Scientist: The target is interleukin-4 from Cercocebus atys: HNCHIALREIIETLNSLTEQKTLCTKLTITDILAASKNTTEKETFCRAATVLRQFYSHHEKDTRCLGASAQQFHRHKQLIRFLKRLDRNLWGLAGLNSCPVKEASQSTLEDFLERLKTIMREKYSKCSS

The starting design is an antibody Fv, numbered sequentially along each chain: VH: QVQLQESGPGLVKPSETLSLTCTVSGFSIRGYDWHWVRQAPGKGLEWLGVIEFDGDTEYNTPFTSRLTISVDTSKNQFSLKLSSVTAADTAVYYCARTEGNYILHWGQGTLVTVSS VL: EIVLTQSPDFQSVTPKEKVTITCRASQSVYSSLHWYQQKPDQSPKLLIKHADYLDSGIPSRFSGSGSGTDFTLTINSLEAEDAATYYCQQDLSYPETFGQGTKLEIK

In silico complex, binder last:
């Protein structure tokens, strides 16, 4: 199997994100990925990208995340940068024009990112074998 | 194949504004991150900043008060303005595009000299 | 800011020899480390992306290794056309940074 460099980039970005310790990774999100079984690979990518986009669109300027300190401000900007990077990479892998919303569940961003990391590592290991 | 071409004045007087344009051909400017990198004569590469696919900008710390990067999608161009230049801003300026997160496409570079 | 320190700054090398260039990051960049070659009066050229993945069209004598903070660019059996300055670059966090460069010359 040839490993896909996009999957490795996604996993590296997720590693950086899941090491962050901010209150905004504990905020609740609408998780359209977890609500569905029998999801195709392209639907997995598309739904994951949609979850990330909804988060950063709603919380980029969220004052709870921006904080009062320069350090908190910079950490939030870094979080948003990585979420945008993930969205772009996952959307590219999906190759779809749209991603219809289906049934959703609730998760924290932190739990969603850990689950996404597990999914992407599994896909990557199948490329490496 | 993506091609990037820098254009602008080769000579700028101290205290004035350095203004460069990067023309993108063979590819739409939308959906990507666009960078400016410079290299002073005999020196290494220095990252100046980026305009991201959604219009957000990030500038290297020394340039936050002087640097503006913008995009004109109708002309498929992006630009750099660096205000209050000094001789230290003399460099070859490169525009660049990432593929994902690494820089893959570089312009040819244009030398800008800051001199009286 | 993540500082990248290359070693050596300069090396005079004999064709056909193995050359090793190192890049050390001041904090972990995972595999978000890329290598560029720049010949005089030319734009930088991507050689290796994500620490160890050769870009399309780059000769197989080039290889990269490492993760985290310590990275290596290797040229197995140097050719005369490989005389250039080599840079590592990280893009994990803003500001993006380059190493100071390693100049290779042919003896």
């Amino acid at each position: 199997h040839n490993c896909h460099i996009a999957l490795r980039e996604i996993i590296e970005t997720l590693n950086s994100l899941t090491e962050q310790k901010t209150l905004c990774t504990k905020l609740t999100i609408t998780d359209i990925l977890a609500a569905s079984k029998n999801t195709t690979e392209k639907e997995t990518f598309c739904r994951a990208a949609t979850v990330l986009r909804q988060f950063y669109s709603h919380h980029e300027k969220d004052t709870r995340c921006l904080g009062a300190s320069a350090q908190q401000f910079h950490r939030h900007k870094q979080l948003i940068r990585f979420l945008k990077r993930l969205d772009r990479n996952l959307w590219g892998l999906a190759g779809l024009n749209s991603c219809p919303v289906k049934e959703a569940s609730q998760s924290t961003l932190e739990d969603f990112l850990e689950r996404l990391k597990t999914i992407m590592r599994e896909k990557y290991s199948k490329c490496s074998s | 194949q993506v091609q990037l071409q820098e254009s602008g004045p080769g000579l700028v007087k101290p205290s004035e504004t350095l203004s460069l344009t990067c023309t993108v051909s063979g590819f739409s400017i939308r959906g990507y991150d666009w960078h400016w990198v410079r290299q002073a004569p005999g020196k290494g590469l220095e990252w100046l900043g980026v305009i991201e696919f959604d219009g957000d900008t990030e500038y290297n710390t020394p340039f936050t008060s002087r640097l503006t990067i913008s995009v004109d999608t109708s002309k498929n161009q992006f630009s750099l303005k660096l205000s209050s230049v000094t001789a230290a801003d003399t460099a070859v300026y490169y525009c660049a595009r990432t593929e994902g997160n690494y820089i893959l496409h570089w312009g040819q570079g244009t030398l800008v000299t800051v001199s009286s | 800011e993540i500082v990248l320190t290359q070693s050596p700054d300069f090396q005079s090398v004999t064709p056909k020899e193995k050359v090793t260039i190192t890049c050390r990051a001041s904090q972990s960049v995972y595999s978000s480390l890329h290598w560029y070659q720049q010949k005089p009066d030319q734009s930088p050229k991507l050689l290796i992306k994500h620490a160890d993945y050769l870009d399309s069209g780059i000769p197989s004598r080039f290889s990269g290794s490492g993760s985290g903070t310590d990275f290596t660019l290797t040229i197995n059996s140097l050719e005369a056309e490989d005389a250039a300055t080599y840079y590592c670059q990280q893009d994990l966090s803003y500001p993006e940074t380059f190493g100071q460069g390693t100049k290779l010359e042919i003896k």

How does it sit?

Colleague: Every structure and binding effect here is computed, not measured. Acidic antibody residues meet a basic target patch: heavy-chain Asp33 pairs with Arg88, Asp54 and Asp56 with Lys84, and Glu58 with Lys77, while light-chain Asp91 pairs with Arg85 and Glu96 with Arg81. On another helix, target Arg8 pairs with light-chain Asp52.

Scientist: Is binding diminished with heavy-chain Y32F and I103L plus light-chain S93N?

Colleague: No, it is predicted to stay level. Light-chain Ser93 in CDR-L3 only grazes target Gln78 and Arg81, whereas asparagine hydrogen-bonds to both, without evident benefit. Neither heavy-chain position makes steady contact. The start remains the working design.

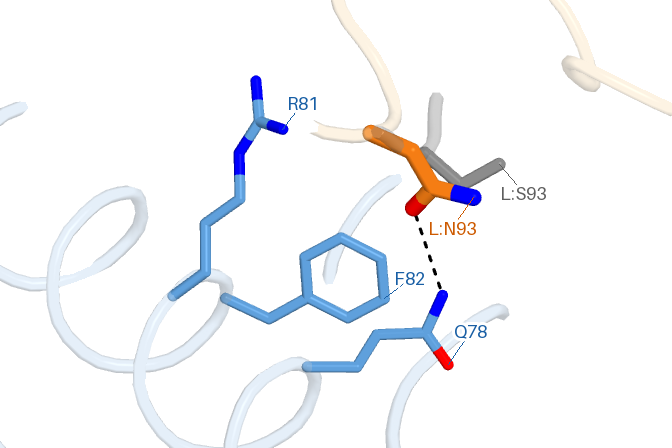
Light-chain S93N near target Gln78, Arg81 and Phe82, with the old side chain gray, the new orange and target residues blue. The close-ups each come from a single predicted structure, whose polar contacts are dashed; the description keeps to bonds found in a majority of the models.

Scientist: Would you keep heavy-chain N101V or drop it?

Colleague: Either way; predicted binding doesn't shift, so asparagine stays. In CDR-H3, valine still rests against target Arg85 but gives up hydrogen bonds to it and Glu9. New bonds from loop neighbours may compensate.

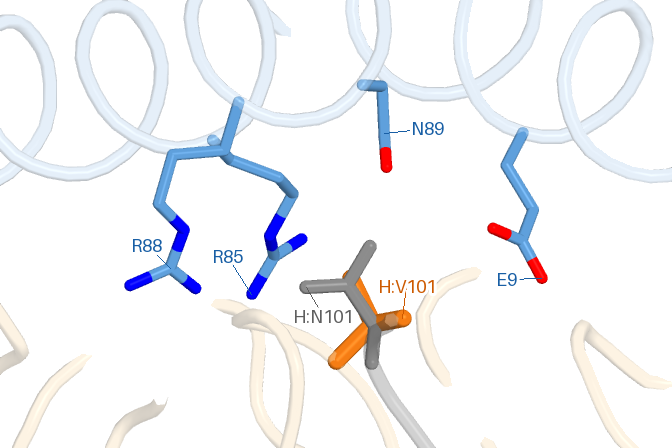
Heavy-chain N101V near target Glu9, Arg85 and Arg88.

Scientist: What's the effect of heavy-chain D33E?

Colleague: Positive, by prediction. Aspartate in CDR-H1 pairs only with target Arg88; glutamate lies against Arg88 and forms salt bridges to both it and Arg85. Its extra methylene probably supplies the reach. Although light-chain Asp91 loses its bridge to target Arg85, the edit enters the working design.

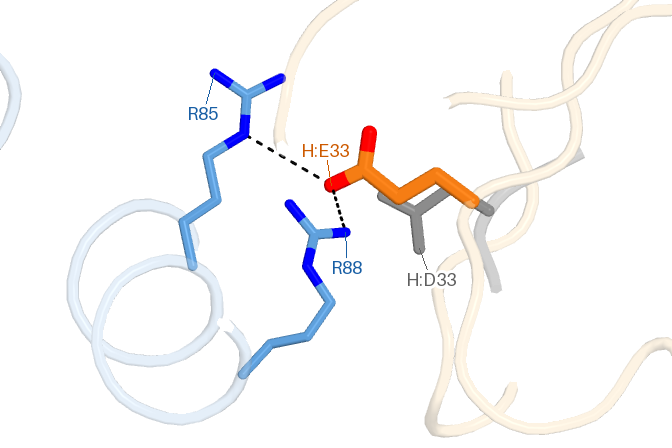
Heavy-chain D33E near target Arg85 and Arg88.

Scientist: What verdict would you give heavy-chain N101I with light-chain Y30S and Y94L?

Colleague: Unfavourable; predicted binding goes down sharply. The replaced side chains hydrogen-bond to target Arg88, Glu19 and Arg81, respectively. Isoleucine and leucine offer packing without polar tips, and serine hardly reaches the target. Heavy-chain Glu33 also loses target Arg88. Any of these losses could contribute.

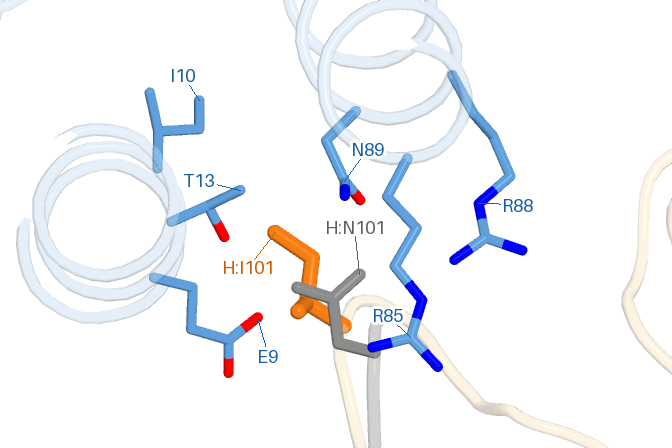
Heavy-chain N101I near target Glu9, Arg88 and Asn89.

Scientist: Might light-chain S93L bind more poorly?

Colleague: No; predicted binding is similar. Leucine settles against target Gln78 and Phe82 where serine makes little contact, but light-chain Tyr94 loses its hydrogen bond to target Arg81. Gains and losses may cancel, and the working design is unchanged.

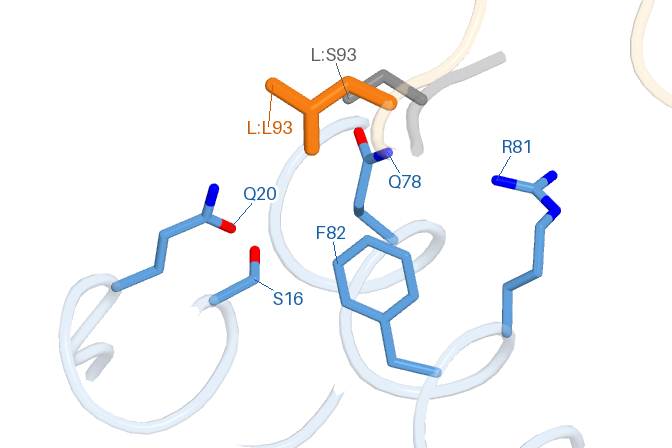
Light-chain S93L near target Gln78, Arg81 and Phe82.

Scientist: What about heavy-chain W34S with light-chain Y30L? Worth it?

Colleague: Probably, yes. A slight gain is predicted, and both carry forward. In CDR-L1, leucine keeps tyrosine's packing against target Ser16 but loses Glu19. Heavy-chain position 34 has no lasting contact either way, though removing a bulky tryptophan might let its loop resettle. The contacts don't clearly explain the gain.

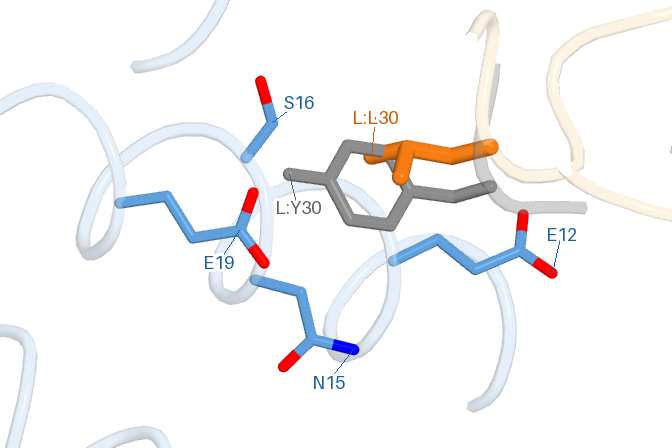
Light-chain Y30L near target Glu12, Ser16 and Glu19.

Scientist: Is binding diminished with light-chain H50K, D52E and Y94A?

Colleague: Yes, diminished in the prediction. Light-chain Lys50 gains a salt bridge to target Glu12 but loses histidine's contact with Ile5 and hydrogen bonds to Arg8 and Glu9. Light-chain Glu52 preserves the bridge to target Arg8, while alanine surrenders tyrosine's hydrogen bond to Arg81 and most of its packing. The new charge pair apparently cannot cover the losses.

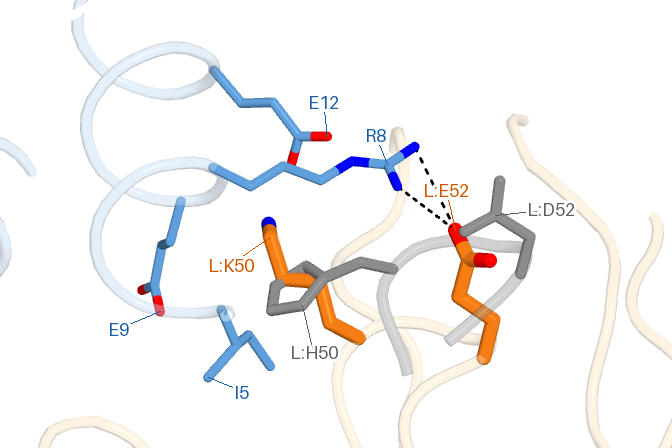
Light-chain H50K and D52E near target Ile5, Arg8, Glu9 and Glu12.

Scientist: Keep or drop heavy-chain Y102T?

Colleague: Either way; computed binding holds steady. Tyrosine leans on target Glu9, which the smaller threonine only brushes, suggesting that this packing is dispensable. The working design retains tyrosine.

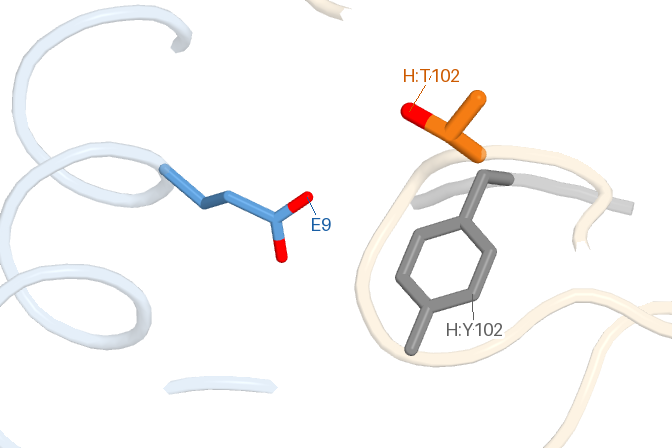
Heavy-chain Y102T near target Glu9.

Scientist: What's the effect of heavy-chain L104A with light-chain D55E and S93L?

Colleague: Positive, as modelled, and all three carry forward. Light-chain Leu93 again adds packing against target Gln78 and Phe82; the other two positions lack steady contact before or after. The pose shifts, bringing heavy-chain Phe53 against target Lys84 and Arg88, while heavy-chain Glu33 loses bridges to target Arg81 and Arg85. Since S93L alone is neutral in the earlier step, the gain may depend on the combination.

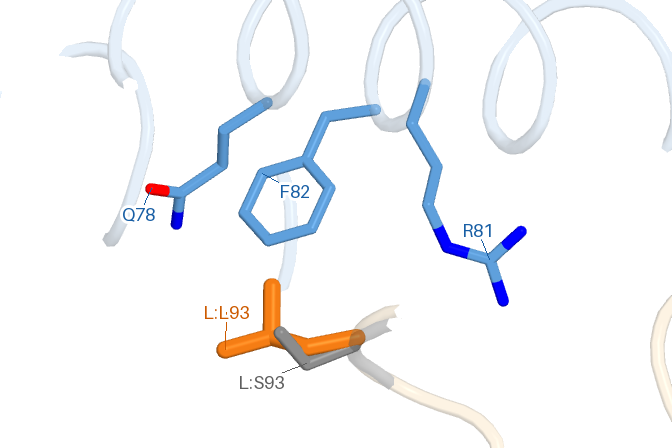
Light-chain S93L near target Gln78, Arg81 and Phe82, with the old binder laid onto the new pose.

Scientist: Your verdict on heavy-chain F53W with light-chain L30R?

Colleague: Neutral; predicted binding is flat, so neither is adopted. Arginine trades leucine's contact with target Glu12 for a hydrogen bond to Ser16 and a salt bridge to Glu19. In CDR-H2, tryptophan keeps target Lys84 but loses Arg88. These may offset each other, and exposed salt bridges often add little because water competes.

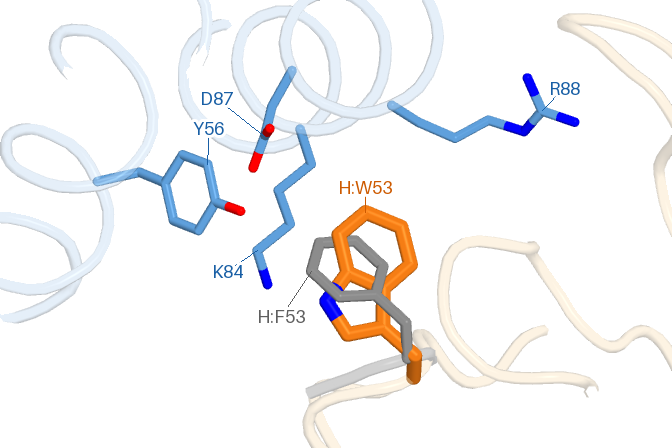
Heavy-chain F53W near target Tyr56, Lys84 and Arg88.

Scientist: Might heavy-chain N101I with light-chain Y94N bind more poorly?

Colleague: Yes, poorer binding is expected. Isoleucine replaces hydrogen bonds to target Glu9 and Arg88 with packing alone. Light-chain Asn94 still hydrogen-bonds to target Arg81 but has no ring to lay against it. Either loss could be responsible.

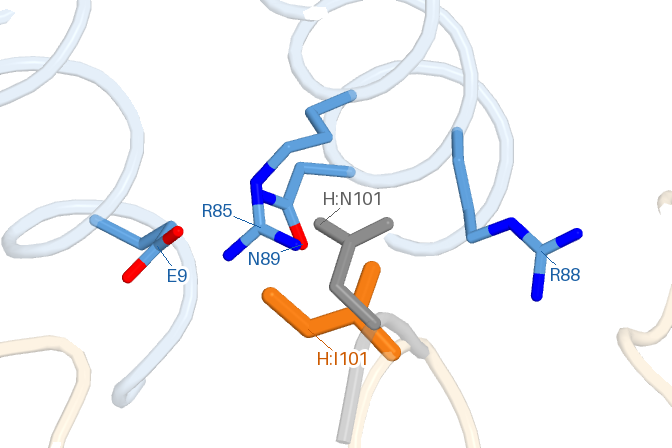
Heavy-chain N101I near target Glu9, Arg85, Arg88 and Asn89.

Scientist: Are heavy-chain E58Y and N101V with light-chain D52S worth it?

Colleague: Probably not; binding is predicted to fall steeply. Tyrosine touches target Lys77 and hydrogen-bonds to Glu60 but forfeits the Lys77 salt bridge, and serine lets go of target Arg8. Valine loses the bonds to target Glu9 and Arg88, and the pose moves. With N101V alone neutral earlier, I suspect the missing negative charges.

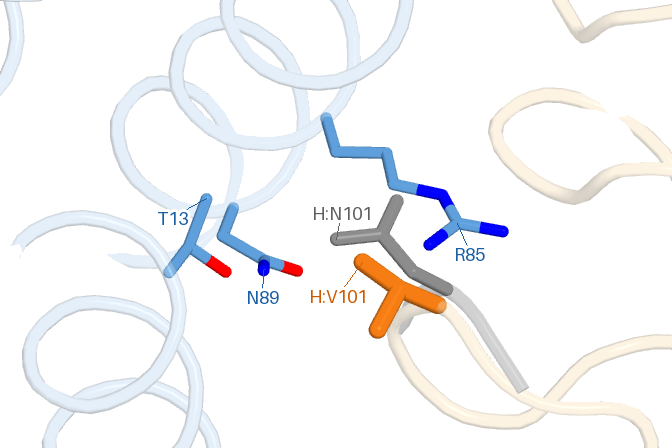
Heavy-chain N101V near target Thr13, Arg85 and Asn89, with the old binder laid onto the new pose.

Scientist: Is binding diminished by heavy-chain E33Y with light-chain S31F and Y94L?

Colleague: Yes, predicted binding is diminished. Tyrosine stays against target Arg88 without the salt bridge. Phenylalanine lies against target Arg8 and Glu12, keeping the backbone hydrogen bond to Glu12 but losing serine's other one. Leucine touches target Arg81 without hydrogen-bonding. Together, they suggest that packing substitutes poorly for these polar contacts.

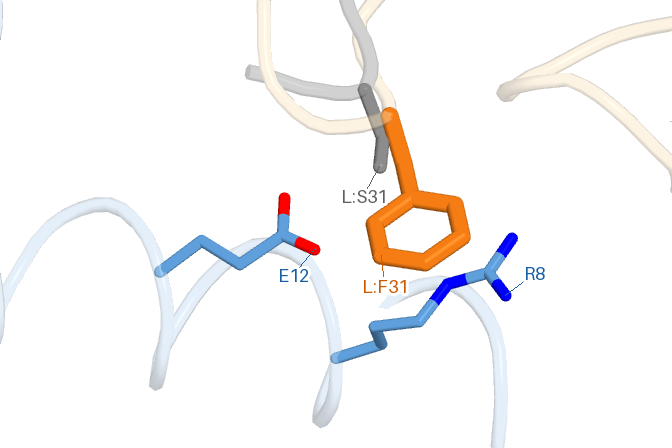
Light-chain S31F near target Arg8 and Glu12.

Scientist: Would you keep light-chain L93N?

Colleague: Drop it; predicted binding suffers. Asparagine hydrogen-bonds to target Gln78 and touches His74, but leucine's packing against Gln78 and Phe82 disappears and the pose shifts. Nonpolar contact seems to matter in this working design, although the earlier steps show no such preference.

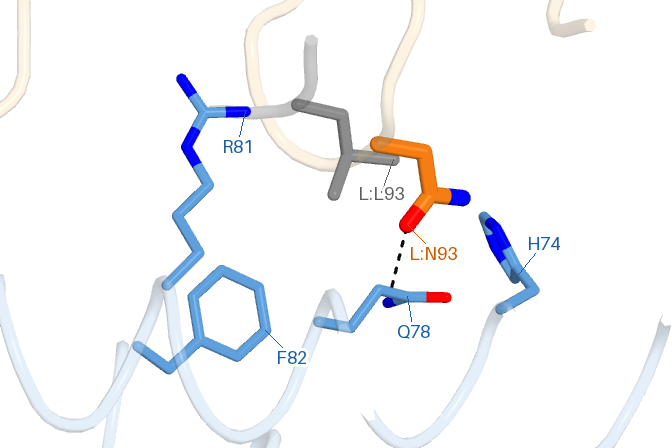
Light-chain L93N near target His74, Gln78 and Phe82.

Scientist: And heavy-chain E33Y with light-chain L30F and D52K?

Colleague: Negative, with a large predicted loss. Tyrosine removes the salt bridge to target Arg88, and lysine removes the one to target Arg8, which may now repel it. Phenylalanine meets target Ser16 and Glu19 instead of Glu12. The charge changes are the likelier cause, though neither is isolated.

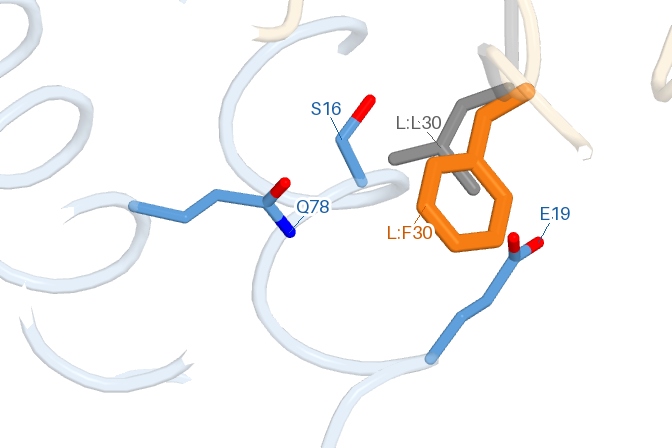
Light-chain L30F near target Ser16 and Glu19, with the old binder laid onto the new pose.

Scientist: Which design comes out best?

Colleague: The one with heavy-chain D33E, W34S and L104A and light-chain Y30L, D55E and S93L, predicted to bind far better than the start: VH: QVQLQESGPGLVKPSETLSLTCTVSGFSIRGYESHWVRQAPGKGLEWLGVIEFDGDTEYNTPFTSRLTISVDTSKNQFSLKLSSVTAADTAVYYCARTEGNYIAHWGQGTLVTVSS VL: EIVLTQSPDFQSVTPKEKVTITCRASQSVLSSLHWYQQKPDQSPKLLIKHADYLESGIPSRFSGSGSGTDFTLTINSLEAEDAATYYCQQDLLYPETFGQGTKLEIK

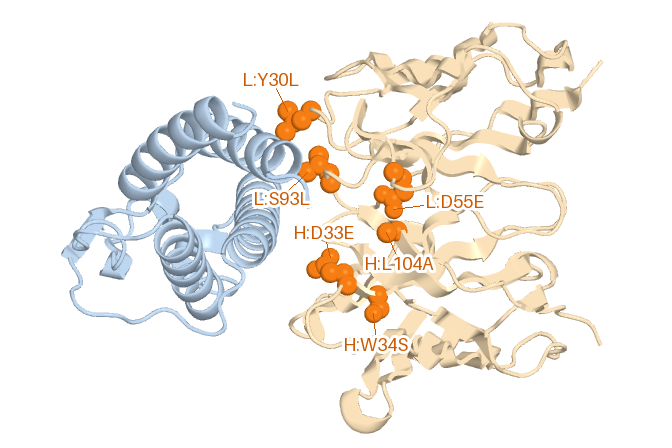
The final complex, with the target pale blue, the binder pale orange and side chains that differ from the start as orange spheres.

Scientist: So what does this target want from a binder?

Colleague: The predictions favour carboxylates facing its basic residues. The clearest case is glutamate over aspartate at heavy-chain 33, opposite target Arg88. Heavy-chain Glu52, Asp54 and Asp56 surround target Lys84, and heavy-chain Glu58 meets target Lys77. Light-chain Asp52, Asp91 and Glu96 pair with target Arg8, Arg85 and Arg81, respectively.

In the final pose, they also favour leucine at light-chain 93 against target Phe82. Side chains that both pack and hydrogen-bond seem to suit light-chain 50 and 94, histidine and tyrosine here, though that evidence comes from combined edits. Heavy-chain 102 tolerates threonine and 101 tolerates valine, but both combinations containing N101I fare worse.

The predictions argue against neutralising or reversing the acids at heavy-chain 33 and 58 and light-chain 52, and against stripping light-chain Tyr94 of its ring or hydrogen bond.